User: The target is a type IV restriction endonuclease Mrr domain-containing protein from unclassified Acidobacteriota: MLTAAVIGTYGEVHATAWLRANGWRCYRNTQLPGATDIEAAAGTRSLLVQVKTAIWPNFPASLSGEEKRSIVARANRNQKEAWLAQLQINREGALVGSITWTKLN

The starting binder is a nanobody: QVQLVESGGGLVRPGGSLRLSCAASGSISRFDDLGWYRQAPGKQRELVARIVGGIVITYADSVKGRFTISRDNAKNAVYLQMNSLKPEDTAVYYCNAEENTPDFPDYWGQGTQVTVSS

How does it sit, numbering each chain sequentially?

Model: All structures and outcomes here are computed, not measured. The binder's CDR2 residues Val52, Ile55 and Val56 lie against a target helix around Val13. Asp32 and Asp33 in CDR1 and Glu98 in CDR3 form salt bridges with target Arg20, and Asp32 also pairs with target Arg28. Further along CDR3, Asn100, Pro102 and Phe104 rest on the target strand containing Tyr27. This design is the first reference.

User: What would you expect from E98D?

Model: Expect weaker binding. Binder Glu98 packs against target Arg20 and pairs with its charge. Aspartate is one carbon shorter and may reach poorly in this arrangement, though the variant has no reliable pose to confirm that.

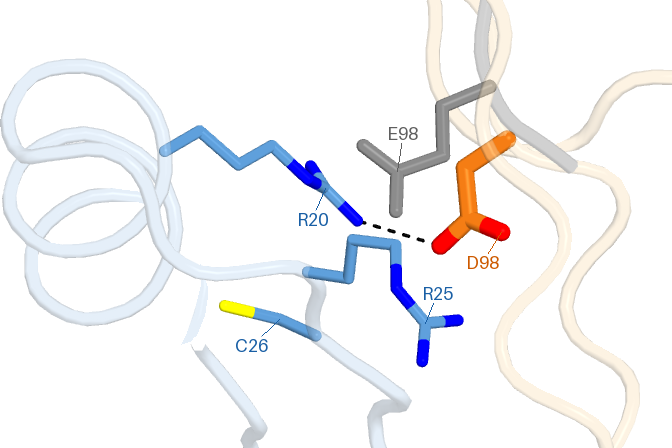
E98D near target Arg20, Arg25 and Cys26, with the old side chain gray, the new one orange and target residues blue. These views use one predicted model apiece and draw its polar contacts as dashes; the text goes by what most predictions agree on, which may be fewer bonds.

User: Does T58L make the association less stable?

Model: Yes, it is predicted to be less stable. Binder Thr58 in CDR2 only grazes target Ala17, and with leucine the placement becomes uncertain. So slight a contact does not explain the loss.

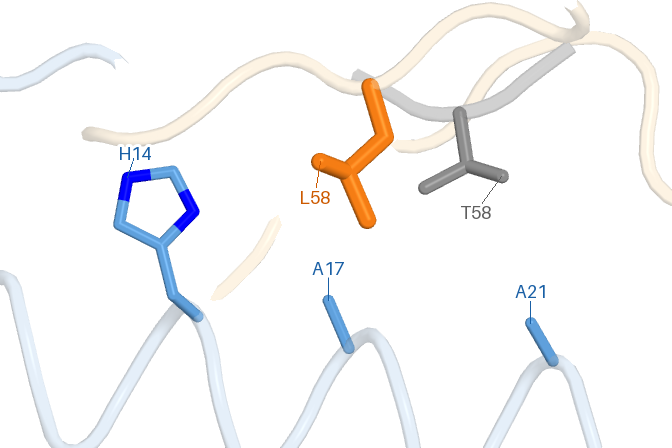
T58L beside target His14, Ala17 and Ala21.

User: Does T58L+T101G make the binder stick better?

Model: No, predicted binding is worse, with no dependable pose. Binder Thr101 in CDR3 only brushes target Tyr27, and removing its side chain does not rescue T58L.

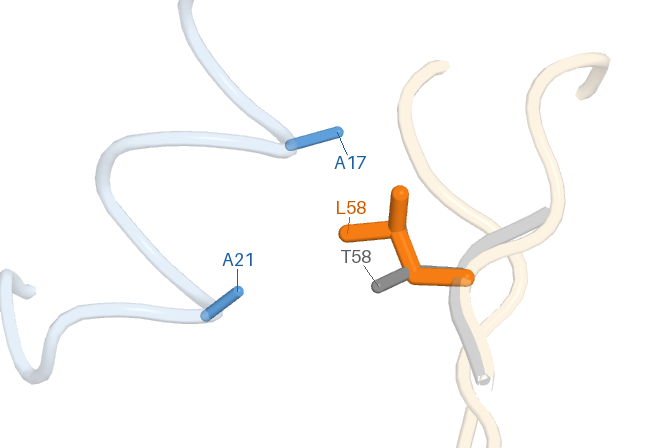
T58L, overlaid on the reference pose, near target Ala17 and Ala21.

User: With P105L+D106L, would binding get stronger?

Model: Yes, it is predicted to strengthen. Neither CDR3 position had a steady contact. Now Leu106 packs against target Arg25, Leu105 grazes it, and binder Glu98 gains a salt bridge to it. Leucine plausibly suits the arginine's hydrocarbon stem, though neither mutation is isolated. This variant becomes the reference.

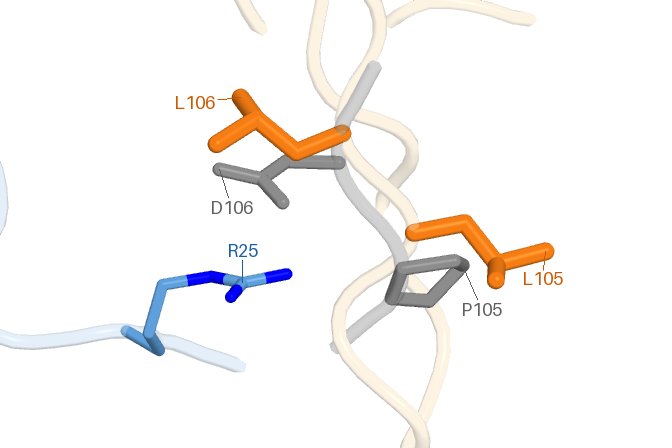
P105L+D106L beside target Arg25.

User: Is G53Y+E99D+N100W+L106D enhancing, neutral or detrimental?

Model: Strongly detrimental in the prediction, with no settled pose. Binder Gly53 and Glu99 had marginal contacts, but Leu106 leaned on target Arg25, and Asn100 packed against target Tyr27 and Arg28 while hydrogen-bonding to the Arg28 backbone. Tryptophan may not fit there, though four mutations blur the cause.

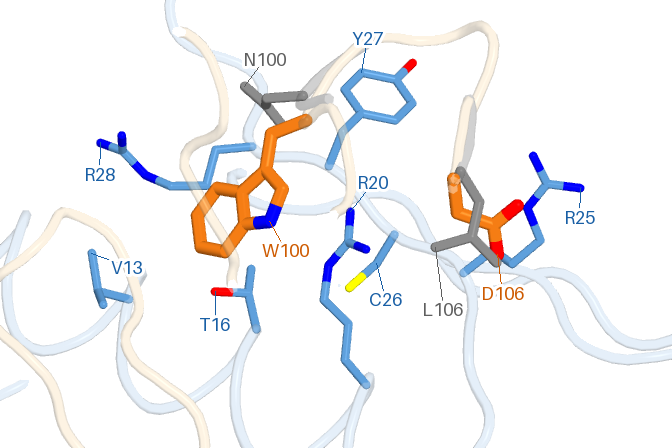
N100W and L106D near target Arg20, Arg25, Tyr27 and Arg28.

User: Is T101Y+L105G expected to keep, gain or lose binding?

Model: It is expected to keep it. Binder Tyr101 now packs against target Tyr27, and Asp32 against target Arg20. However, binder Pro102 loses its packing on Tyr27, and Glu98 and Leu106 their hold on target Arg25. The changes seem to cancel, and the reference stays.

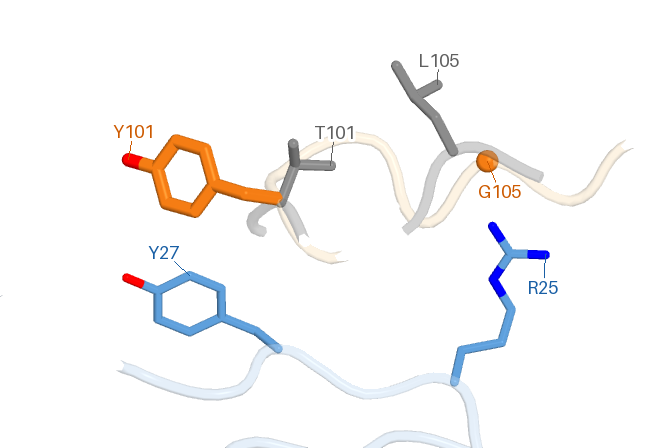
T101Y+L105G beside target Arg25 and Tyr27.

User: What should I expect from D33Y+N100V?

Model: Expect much weaker binding, with no clear placement. Tyrosine cannot reproduce binder Asp33's salt bridge to target Arg20, and valine lacks Asn100's hydrogen-bonding amide. Either loss could be responsible.

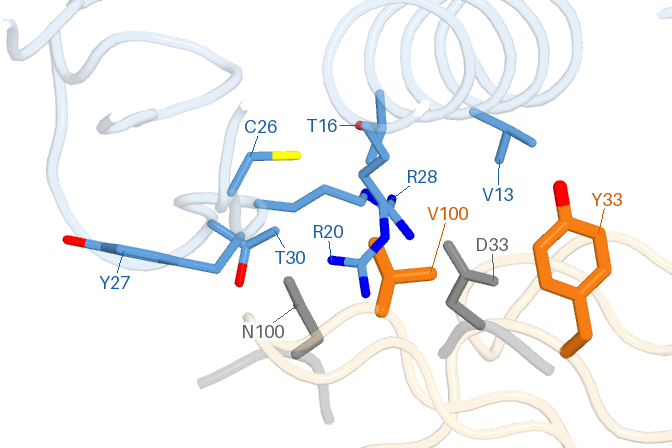
D33Y+N100V near target Arg20, Tyr27 and Arg28.

User: Does V56Y+E98A destabilize the complex?

Model: Yes, greatly, and the prediction finds no convincing pose. Alanine removes binder Glu98's salt bridges to target Arg20 and Arg25, while tyrosine may crowd the spot where Val56 meets target Val13 and His14.

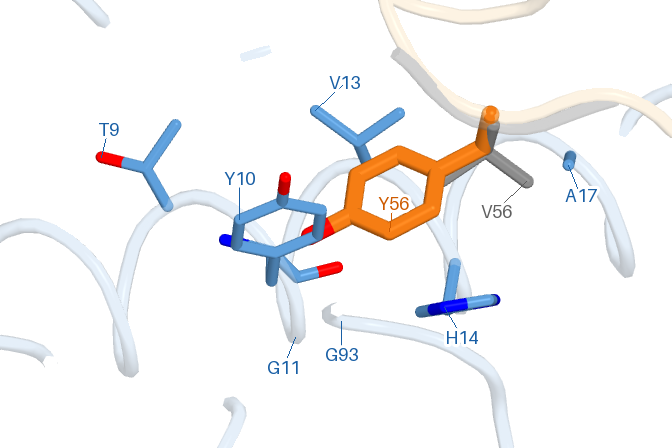
V56Y, overlaid on the reference pose, near target Tyr10, Val13 and His14.

User: Does N100F+T101H improve binding?

Model: No, predicted binding is far worse and the pose unresolved. Binder position 101 accepted a ring in the tyrosine variant, so suspicion falls on phenylalanine replacing Asn100's small polar side chain against the target strand.

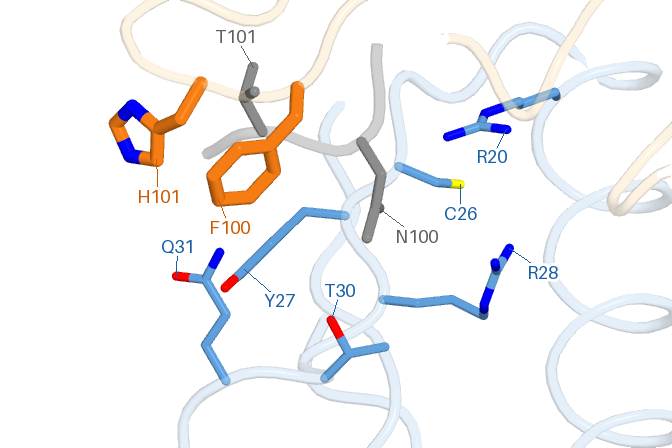
N100F+T101H, overlaid on the reference pose, near target Tyr27 and Arg28.

User: Would R50S+V52Y+E98T+N100L bind more strongly?

Model: No, it is predicted to weaken sharply, without a trustworthy pose. Binder Arg50 and Glu98 both contacted target Arg20, Val52 sat against the helix, and Asn100 held the strand. With all four altered, none can be singled out.

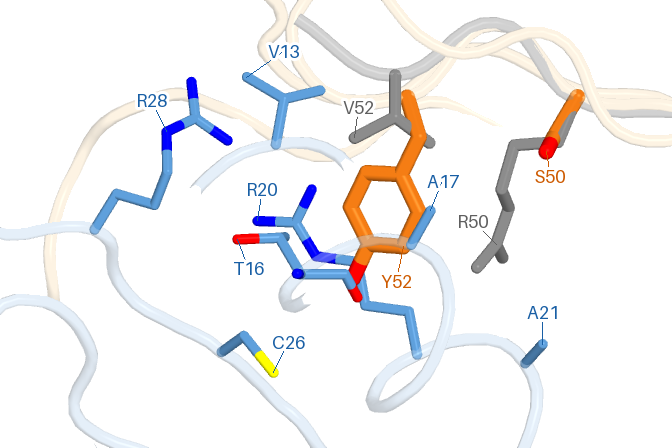
V52Y and R50S, overlaid on the reference pose, near target Val13, Ala17 and Arg20.

User: How would you classify V52N?

Model: Detrimental to predicted affinity. Binder Val52 packs against target Val13, Thr16 and Ala17, and asparagine leaves the placement in doubt. In this arrangement, a polar amide probably suits that largely nonpolar patch poorly.

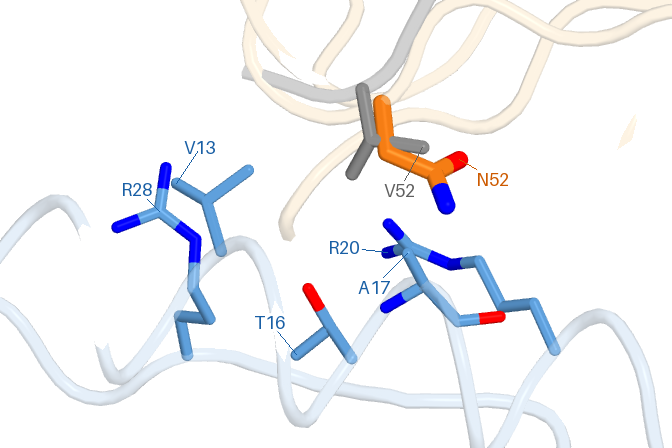
V52N near target Val13, Thr16 and Ala17.

User: Does R50S+V52N+E98D+L106D keep, gain or lose binding?

Model: It is predicted to gain a great deal, and becomes the reference. The pose shifts. Binder Ser50 gives up Arg50's contact with target Arg20, Asn52 packs only against target Val13, Asp98 bridges only to Arg20, and Asp106 just grazes target Arg25. Binder Asp33 gains a salt bridge to target Arg28, and framework Tyr37 settles on target Ala17 and Ala21. Binder Ile55 leaves the helix and Asp32 loses its bridge to Arg20.

V52N and E98D each hurt alone, so context evidently matters. Removing a positive charge beside Arg20 may help, but no variant isolates R50S.

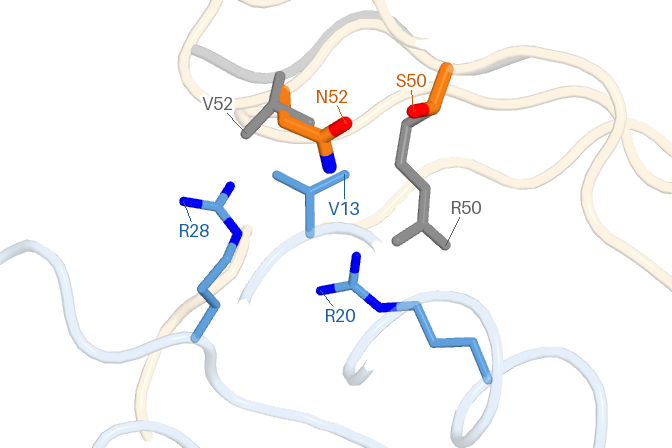
V52N and R50S near target Val13, Arg20 and Arg28, with the old binder overlaid on the new pose.

User: What would you expect from D32W+N52D+T101L+P102W?

Model: Expect far weaker binding and no definite pose. Binder Asp32's salt bridge to target Arg28 goes, a charge replaces Asn52 beside nonpolar target Val13, and bulkier side chains arrive by target Tyr27. Any of these could contribute.

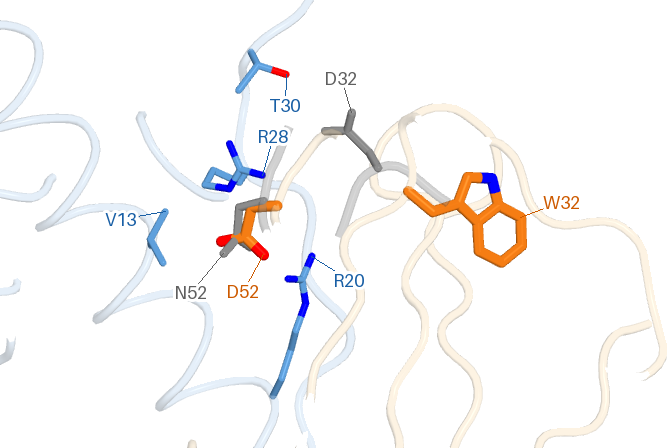
N52D and D32W, overlaid on the reference pose, near target Val13, Arg20 and Arg28.

User: Does I57L+N100H+T101S+P102I make the association less stable?

Model: Yes, predicted stability falls steeply and the placement is unreliable. Binder Ile57 and Thr101 touched the target lightly, whereas Pro102 packed against target Tyr27, and Asn100 hydrogen-bonded to both target Arg20 and the Arg28 backbone. Histidine may be unable to match that geometry.

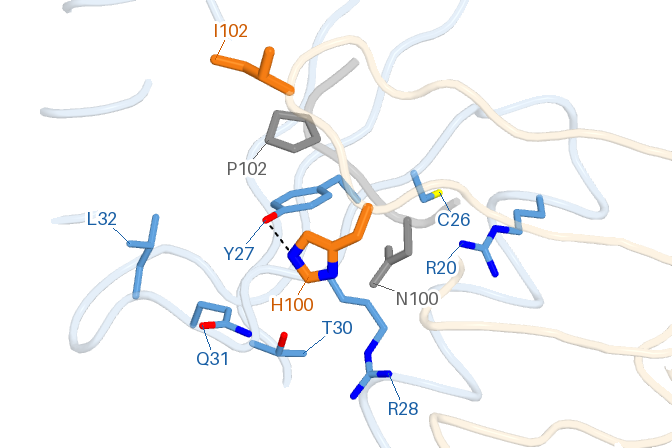
N100H and P102I near target Arg20, Tyr27 and Arg28.

User: Does G53H+D106E make it stick better?

Model: No, predicted binding stays roughly level. Binder His53 skims target Arg28 as glycine did, and Glu106 brushes target Arg20, Trp24, Arg25 and Cys26 without a firm contact. The reference is unchanged.

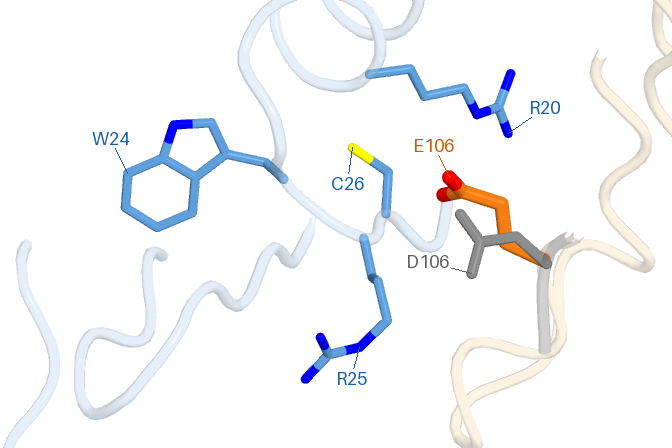
D106E beside target Arg20, Trp24, Arg25 and Cys26.

User: With D33L, would binding get stronger?

Model: No, it is predicted to weaken greatly, leaving no credible pose. Binder Asp33 bridges to both target Arg20 and Arg28. Leucine is similarly branched but uncharged, so this lone mutation suggests the carboxylate is what matters.

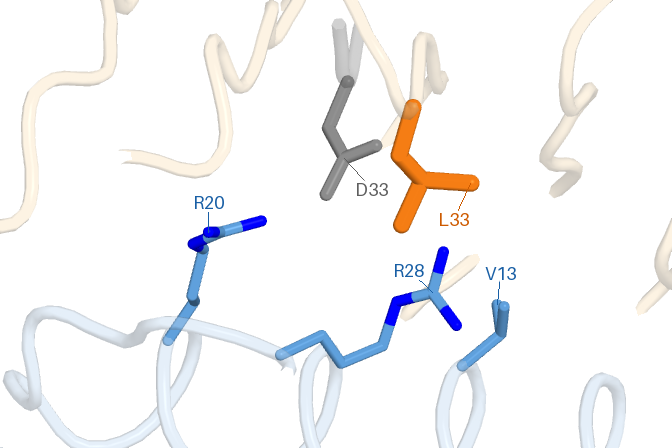
D33L near target Val13, Arg20 and Arg28.

User: Is S50D+D98E+N100S+P102S enhancing, neutral or detrimental?

Model: Highly detrimental, as modelled, with the pose undetermined. Binder position 50 gains a charge near target Val13, the acid facing target Arg20 lengthens, and serines replace Asn100 and Pro102 along the strand. Retaining charge at 98 and polarity at 100 is apparently not enough here.

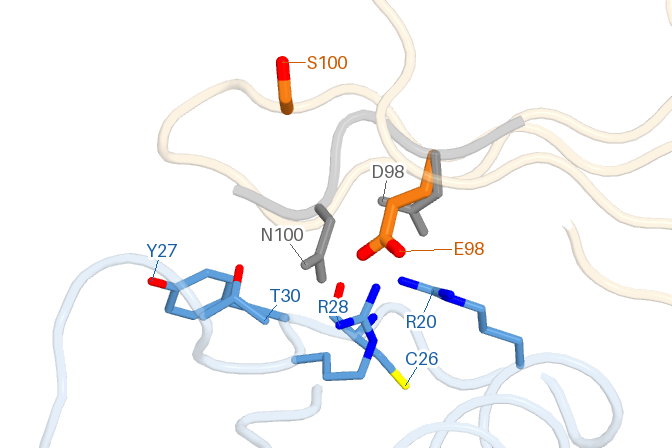
D98E and N100S, overlaid on the reference pose, near target Arg20, Tyr27 and Arg28.

User: Should T101G keep, gain or lose binding?

Model: It is expected to gain, and becomes the reference. Binder Gly101 grazes target Tyr27 as threonine did, but neighbouring Asn100 now packs against that ring. Glycine's flexibility may let the loop settle closer. Its earlier loss came in a different background, alongside T58L, which hurt by itself.

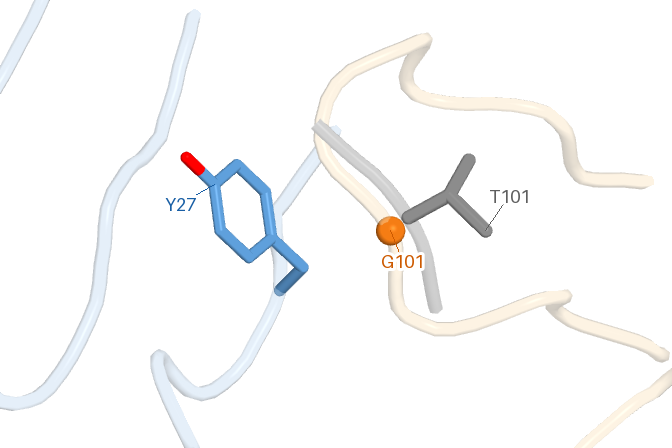
T101G beside target Tyr27.

User: Which design is best overall, and what does this target want?

Model: The T101G variant, predicted to bind far better than the start, with a confident interface. It carries R50S+V52N+E98D+T101G+P105L: QVQLVESGGGLVRPGGSLRLSCAASGSISRFDDLGWYRQAPGKQRELVASINGGIVITYADSVKGRFTISRDNAKNAVYLQMNSLKPEDTAVYYCNADENGPDFLDYWGQGTQVTVSS

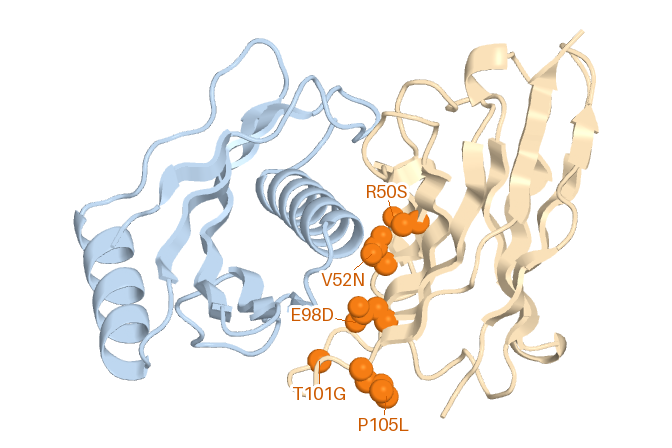
The final complex, target pale blue and binder pale orange, with side chains that differ from the start as orange spheres.

The predictions favor acidic side chains facing the target's arginines: binder Asp33 for Arg20 and Arg28, and Asp98 for Arg20. Along the target strand, they favor binder Asn100 for its hydrogen bonds, glycine beside it, Pro102 against Tyr27, and aromatic Phe104 across Arg25 to Tyr27 and Glu39 to Ala41.

On the helix, the favored pose pairs small Ser50 with Asn52 and puts Val56 against target Tyr10. The framework contributes too: binder Tyr37, Arg45 and Leu47 cover target Ala17 and Ala21, Trp108 packs against target Arg20, and Asp61 and Lys64 meet the target loop from Asn90 to Ala94.

The predictions argue against removing Asp33's charge or placing leucine at 58. Every variant replacing Asn100 or removing the acid at 98 also fares much worse, although each carries other mutations. Asn52 and Asp98 are favored only as part of the combination that shifts the pose.